# Designing a nanobody against an SseB N-terminal domain-containing protein

Target, a bacterial SseB protein N-terminal domain-containing protein: MEKLEQFIEEWNENDSETKKAFIEIMEHLKAMEGIKLDFIARPGVSYSLRPRHPGQEKRPLFAMADVIDDDPEARWLSVCFYEDMITDPDEMGDLIPGGLLGSDGYCFDLDEYDAEGVIYLKDRLTEAYKRASE

Starting nanobody, numbered sequentially along the chain: QVQLQESGGGLVQPGGSLRLSCTASESLSRINLMGWYRQISGKERELVARIDLRSDYTDYSDSVKGRFTITRDNTKNTVYLQMNSLKRGDTAVYYCNAIQRRRGGTNDIWGQGTQVTVSS

Backbone model:
Amino acid sequence: MEKLEQFIEEWNENDSETKKAFIEIMEHLKAMEGIKLDFIARPGVSYSLRPRHPGQEKRPLFAMADVIDDDPEARWLSVCFYEDMITDPDEMGDLIPGGLLGSDGYCFDLDEYDAEGVIYLKDRLTEAYKRASE
Amino acid sequence: QVQLQESGGGLVQPGGSLRLSCTASESLSRINLMGWYRQISGKERELVARIDLRSDYTDYSDSVKGRFTITRDNTKNTVYLQMNSLKRGDTAVYYCNAIQRRRGGTNDIWGQGTQVTVSS
């Protein structure tokens, strides 16, 4: 909570505008009813936004929205899902070994702001949320 | 870019043991996933064991469960594969693999492989 707000405040935007993309994804998640949103900071490695729904008994989250921070001047985003919780009609994602905690993740990467790309990710987040709330 | 150095392969009799080592060129705290794959002659490379370095969750192929154990030593930047009760079917080239998420995407890094031969 406080660490997430501090991270946003201290993140200097650059030409890629990945901060803008992350904020739009974060706001989309915060608008979801009935979720718990955890934030895990690993400076120099990644900052991880982890939504879960209380109805999930087996899985610790329904998505994982990471800011990759090995170069703080060139941060990029990776949003990962369990493959069975989403569709990928435009075939934009890839299965990444260890993309989620303790399992492979189906991940979508953004290294610059792209309004259509952000909308596509929000749609995937909505799909995962609906599956988690069922 | 991270580099991986494997060691510990060799010739062993059935029922014997070996320990493979894989040392990373940077801290394990900067790596998401490390593990071992093997290539049995004439077959595709297959997972043997892997560890998620963020959580310590491990994953083993069914063929090695109960016989092989993957562990880590952060102070040496090294992941180990303890291979017990070795069978002739375990003969293969064993490759260390690391997955790292960095600027420019996912780095999928492989060692050069080490031969394990189980034979009398």

All structures and binding effects described here are computed, not measured.

## CDR2 and CDR1

What happens when the binder's CDR2 takes the substitution Arg50→Gly?

Prediction: Binding is impaired. Arg50 forms a salt bridge with the target's Asp104, which glycine cannot do, and the variant has no reliable modelled pose. That charge pair probably helps anchor the nanobody.

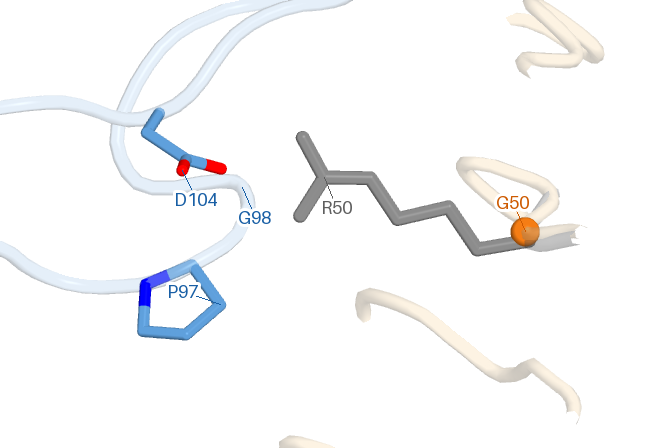
Arg50→Gly laid onto the earlier design's pose near target Pro97, Gly98 and Asp104, with the old side chain gray, the new one orange and target residues blue. Only one of the repeated predictions is pictured each time, with dashes for its possible hydrogen bonds; a bond that most other predictions lack is treated as absent in the text.

How does Arg54→Gln, also in CDR2, fare?

Prediction: It is a loss, with no confidently placed complex. Arg54 lies against the target's Arg42 despite their like charges, and hydrogen-bonds to the backbone of target Gly98 and Leu100. Glutamine removes the repulsion, but may be too short to keep those bonds.

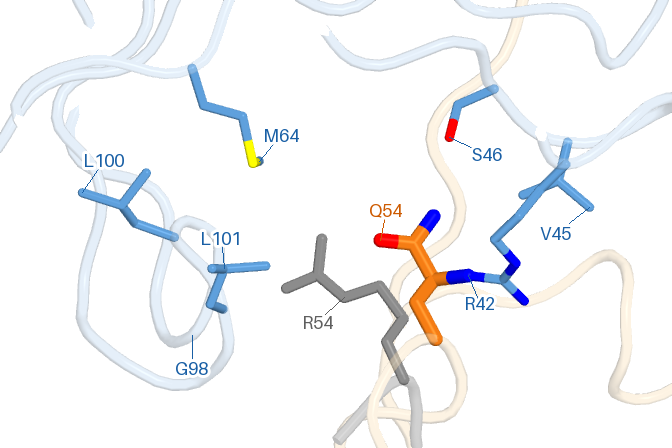
Arg54→Gln with target Arg42, Gly98 and Leu100.

What does Leu33→Asp do in CDR1?

Prediction: It impairs binding and leaves the pose uncertain. Leu33 only grazes the target's Pro97 and Gly98. Neither offers a positive charge, so a carboxylate here would probably give up water for little in return.

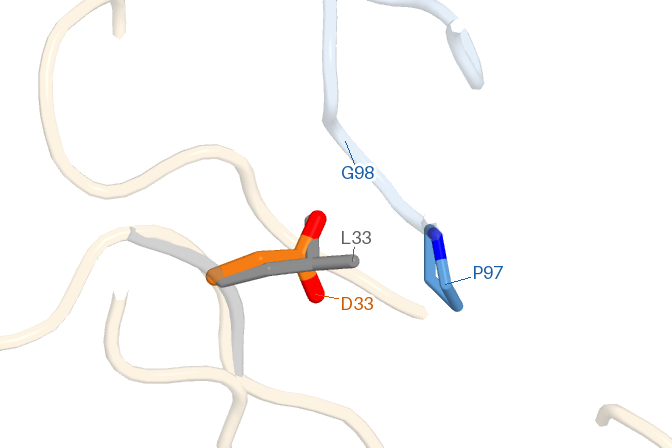
Leu33→Asp laid onto the earlier design's pose beside target Pro97 and Gly98.

And Arg30→Ile, in the same loop?

Prediction: This is a loss, again without a dependable pose. Arg30 makes only glancing contact with target Gly44, Val45 and Asp70, which hardly explains the result. Its attraction to the acidic Asp70 may matter.

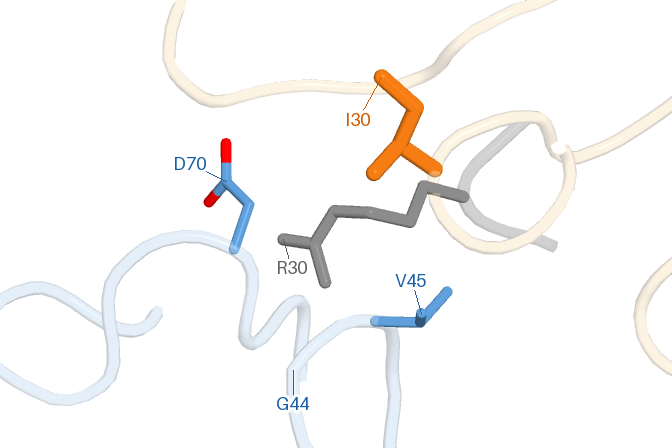
Arg30→Ile near target Gly44, Val45 and Asp70.

What comes of Leu33→Val?

Prediction: Binding improves, making this the best design so far. Valine rests against the target's Gly98, which leucine only brushed. Binder Arg50 now also meets Gly98, Ile99 reaches target Ile96, and Asp52 hydrogen-bonds to the backbone of target Leu101, although binder Tyr57 loses touch with target Gly102. A shorter side chain that stays nonpolar seems to let the target's loop settle closer.

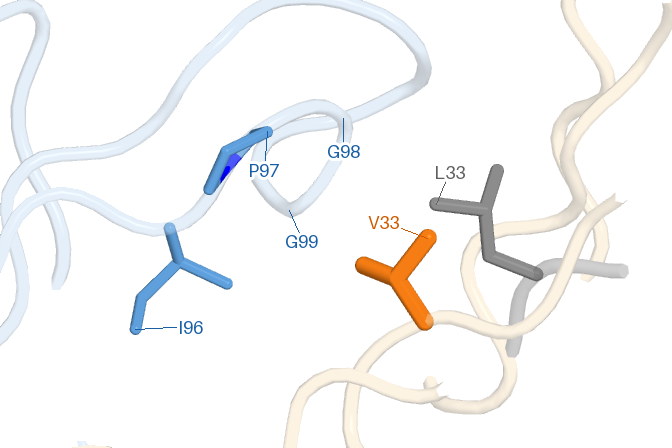
Leu33→Val with target Ile96, Pro97, Gly98 and Gly99.

## CDR3 and the target's strands

With Val33 in place, what is the effect of Arg101→Gln in the binder's CDR3?

Prediction: It is a gain, and Gln101 is carried forward. In the Val33 design, the arginine forms salt bridges with target Asp94 and Asp109, contacts Ile96 and Cys107, and hydrogen-bonds to the Cys107 backbone. Glutamine keeps only Ile96 among these partners, while lying against target Trp76 and hydrogen-bonding to Ser78. A neutral amide may fit this partly nonpolar site well enough to outweigh the lost salt bridges.

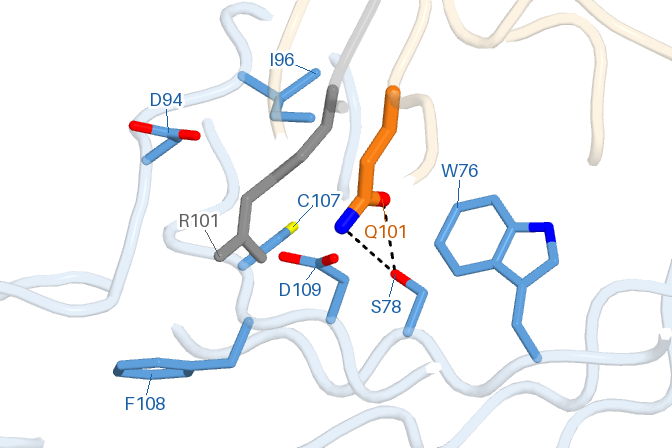
Arg101→Gln among target Trp76, Ser78, Asp94, Ile96 and Asp109.

What about Gly104→Lys, further along CDR3?

Prediction: There is essentially no change, so Gly104 stays. Both residues merely skim the target's Asp109. Placing a positive charge near an acid does not guarantee a salt bridge.

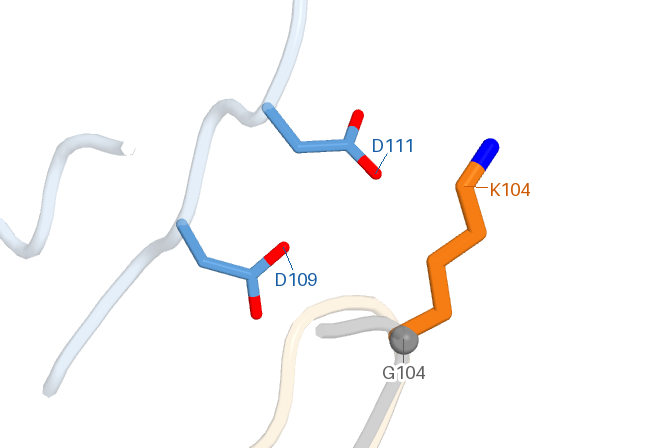
Gly104→Lys near target Asp109 and Asp111.

## The target's loop around Gly98 and Leu101

How does the best design so far respond to Val33→Ser in CDR1?

Prediction: The loss is large, and no trustworthy pose emerges. Serine is small but polar, and lacks the methyl groups that valine can set against target Gly98. Together with the leucine and aspartate results, this suggests that position 33 needs to be both compact and hydrophobic.

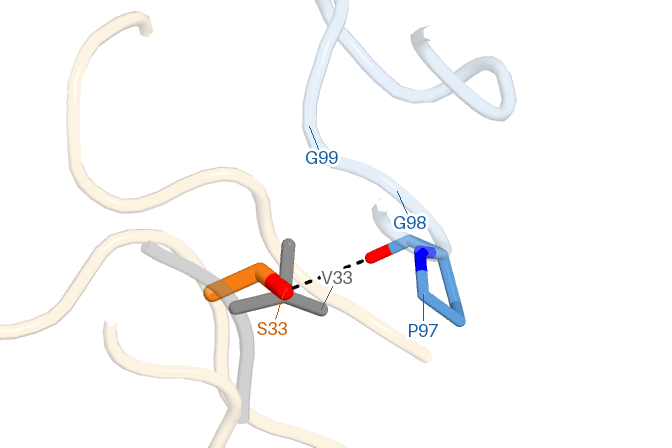
Val33→Ser beside target Pro97, Gly98 and Gly99.

What follows from Tyr57→Phe in CDR2?

Prediction: Binding is about the same, and Tyr57 is kept. Either ring lies against the target's Leu101, and phenylalanine also touches Gly102. The tyrosine hydroxyl appears to contribute little.

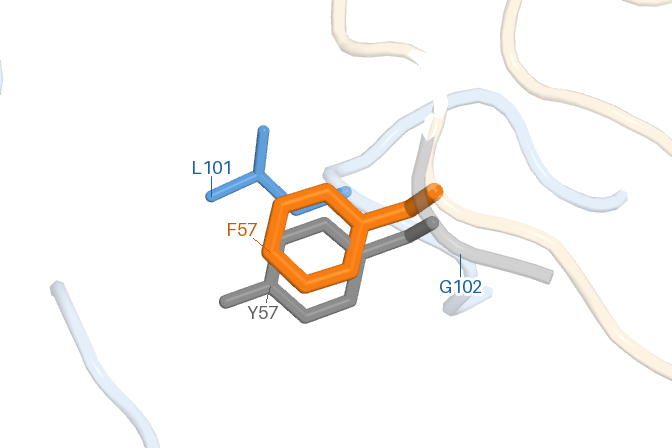
Tyr57→Phe with target Leu101 and Gly102.

And from Ser55→Thr, nearby?

Prediction: The substitution impairs binding. Ser55 sits at the fringe of target Arg42 and Leu101, whereas threonine presses against Met64 and Leu101. The added contact does not explain the loss, though a branched side chain might strain this part of CDR2.

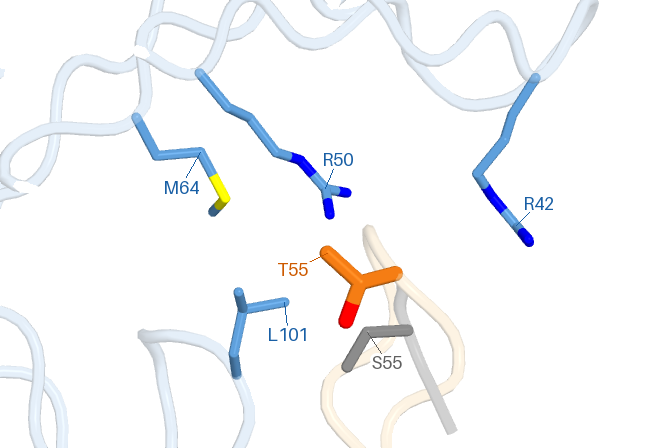
Ser55→Thr near target Arg42, Met64 and Leu101.

## CDR3 near the target's Trp76

What does the binder's Arg103→Pro do?

Prediction: It brings a large gain and becomes the best design so far. Arg103 touches target Asp111 without forming a salt bridge. Proline keeps that contact and adds Trp76, while the neighboring binder Arg102 gains a salt bridge with target Asp70 and its own contact with Trp76. Proline restricts the backbone, so it may hold CDR3 in a shape that presents both residues to the tryptophan.

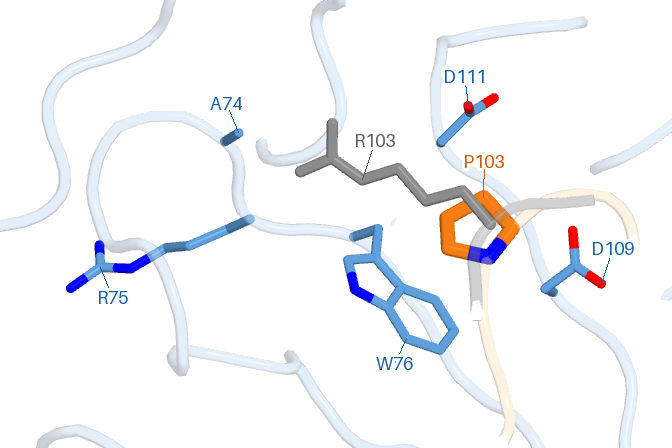
Arg103→Pro with target Trp76, Asp109 and Asp111.

## CDR2 and CDR3 on either side of the target's loop

With Pro103 on board, how does Asp52→Gly in CDR2 fare?

Prediction: Binding is impaired. Asp52 hydrogen-bonds to the backbone of target Leu101, while glycine just brushes Gly98. The backbone hydrogen bond from binder Gly104 to target Asp109 disappears too, hinting that Asp52 helps position the whole nanobody.

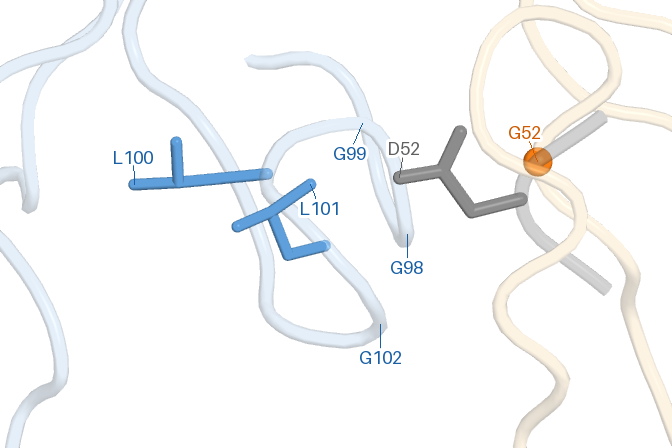
Asp52→Gly beside the target loop from Gly98 to Gly102.

What is the result of Ser55→Ile?

Prediction: It is a loss. In the best design so far, Ser55 rests on target Leu101. Isoleucine adds contact with target Arg42, and binder Tyr57 reaches target Gly102, but Asp52 loses its bond to the Leu101 backbone. Threonine and isoleucine both branch close to the backbone, so this position probably has little tolerance for such bulk.

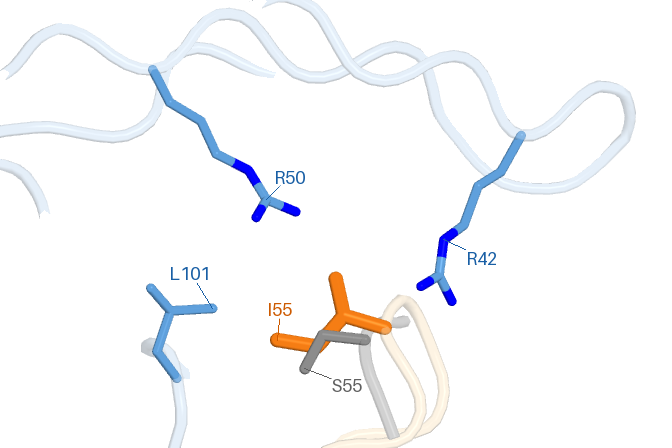
Ser55→Ile with target Arg42 and Leu101.

Where does Arg50→Thr lead in CDR2?

Prediction: It impairs binding. Arg50 lies against target Gly98 and pairs with Asp104. Threonine scarcely reaches Gly98 and forms no salt bridge. As with glycine, the likely cause is the missing length and positive charge.

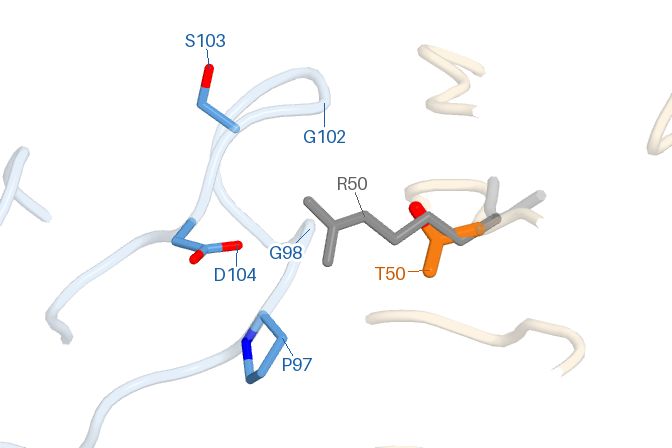
Arg50→Thr near target Gly98 and Asp104.

What happens with Gln101→Ile in CDR3?

Prediction: The result is a large loss. Isoleucine keeps the contacts with target Trp76 and Ile96 and adds Cys107, but cannot hydrogen-bond to Ser78. Binder Arg102 also leaves Trp76, and a new salt bridge between binder Asp56 and target Arg42 does not compensate. Since glutamine outperforms both arginine and isoleucine, the site seems to prefer a neutral polar tip.

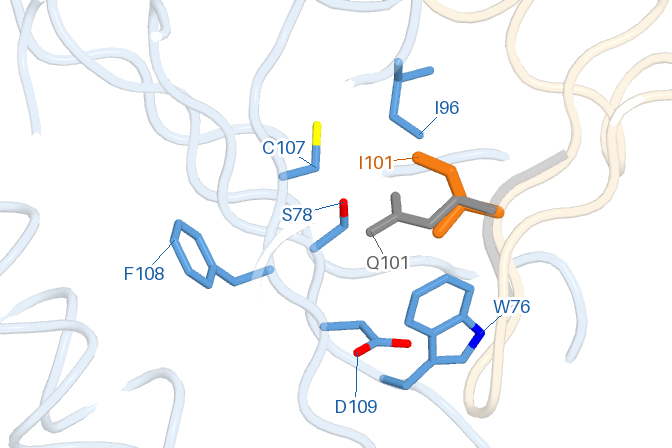
Gln101→Ile among target Trp76, Ser78, Ile96 and Cys107.

## What this target wants

The best design overall carries Leu33→Val/Arg101→Gln/Arg103→Pro. It shows a large predicted gain over the start, with a confidently modelled interface.

Its sequence is: QVQLQESGGGLVQPGGSLRLSCTASESLSRINVMGWYRQISGKERELVARIDLRSDYTDYSDSVKGRFTITRDNTKNTVYLQMNSLKRGDTAVYYCNAIQQRPGGTNDIWGQGTQVTVSS

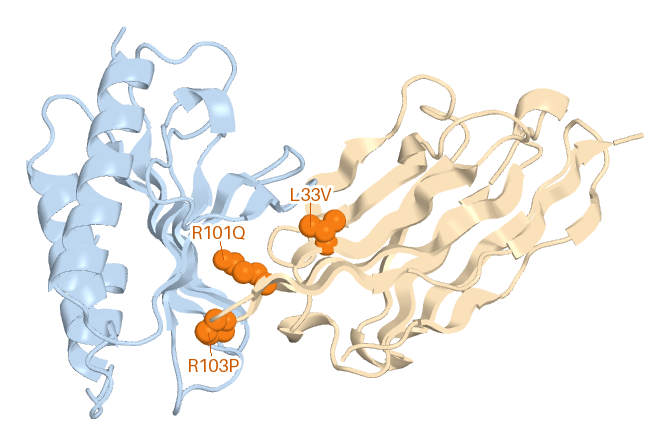
The whole final complex, with the target pale blue, the binder pale orange and the side chains that differ from the start as orange spheres.

Along the target's Pro97–Asp104 loop, the predictions favor a compact hydrophobic valine at binder position 33, against Gly98. In CDR2 they favor Arg50 to pair with target Asp104, Asp52 to bond to the Leu101 backbone, a small serine at 55, and an aromatic ring, tyrosine or phenylalanine, at 57.

Around the target's Trp76, they favor a neutral hydrogen-bonding glutamine at binder position 101, reaching Ser78, and a rigid proline at 103. In the final model, binder Arg102 and Arg30 both pair with target Asp70, while binder Arg54 contacts target Arg42 and Ile68.

The predictions argue against polar residues at binder position 33, branched ones at 55, isoleucine at 101, and the tested replacements of Arg30, Arg50, Asp52 and Arg54. Extra contacts or salt bridges alone do not ensure a predicted gain: the favored side chains are those that appear to fit their site while keeping their neighbors well placed.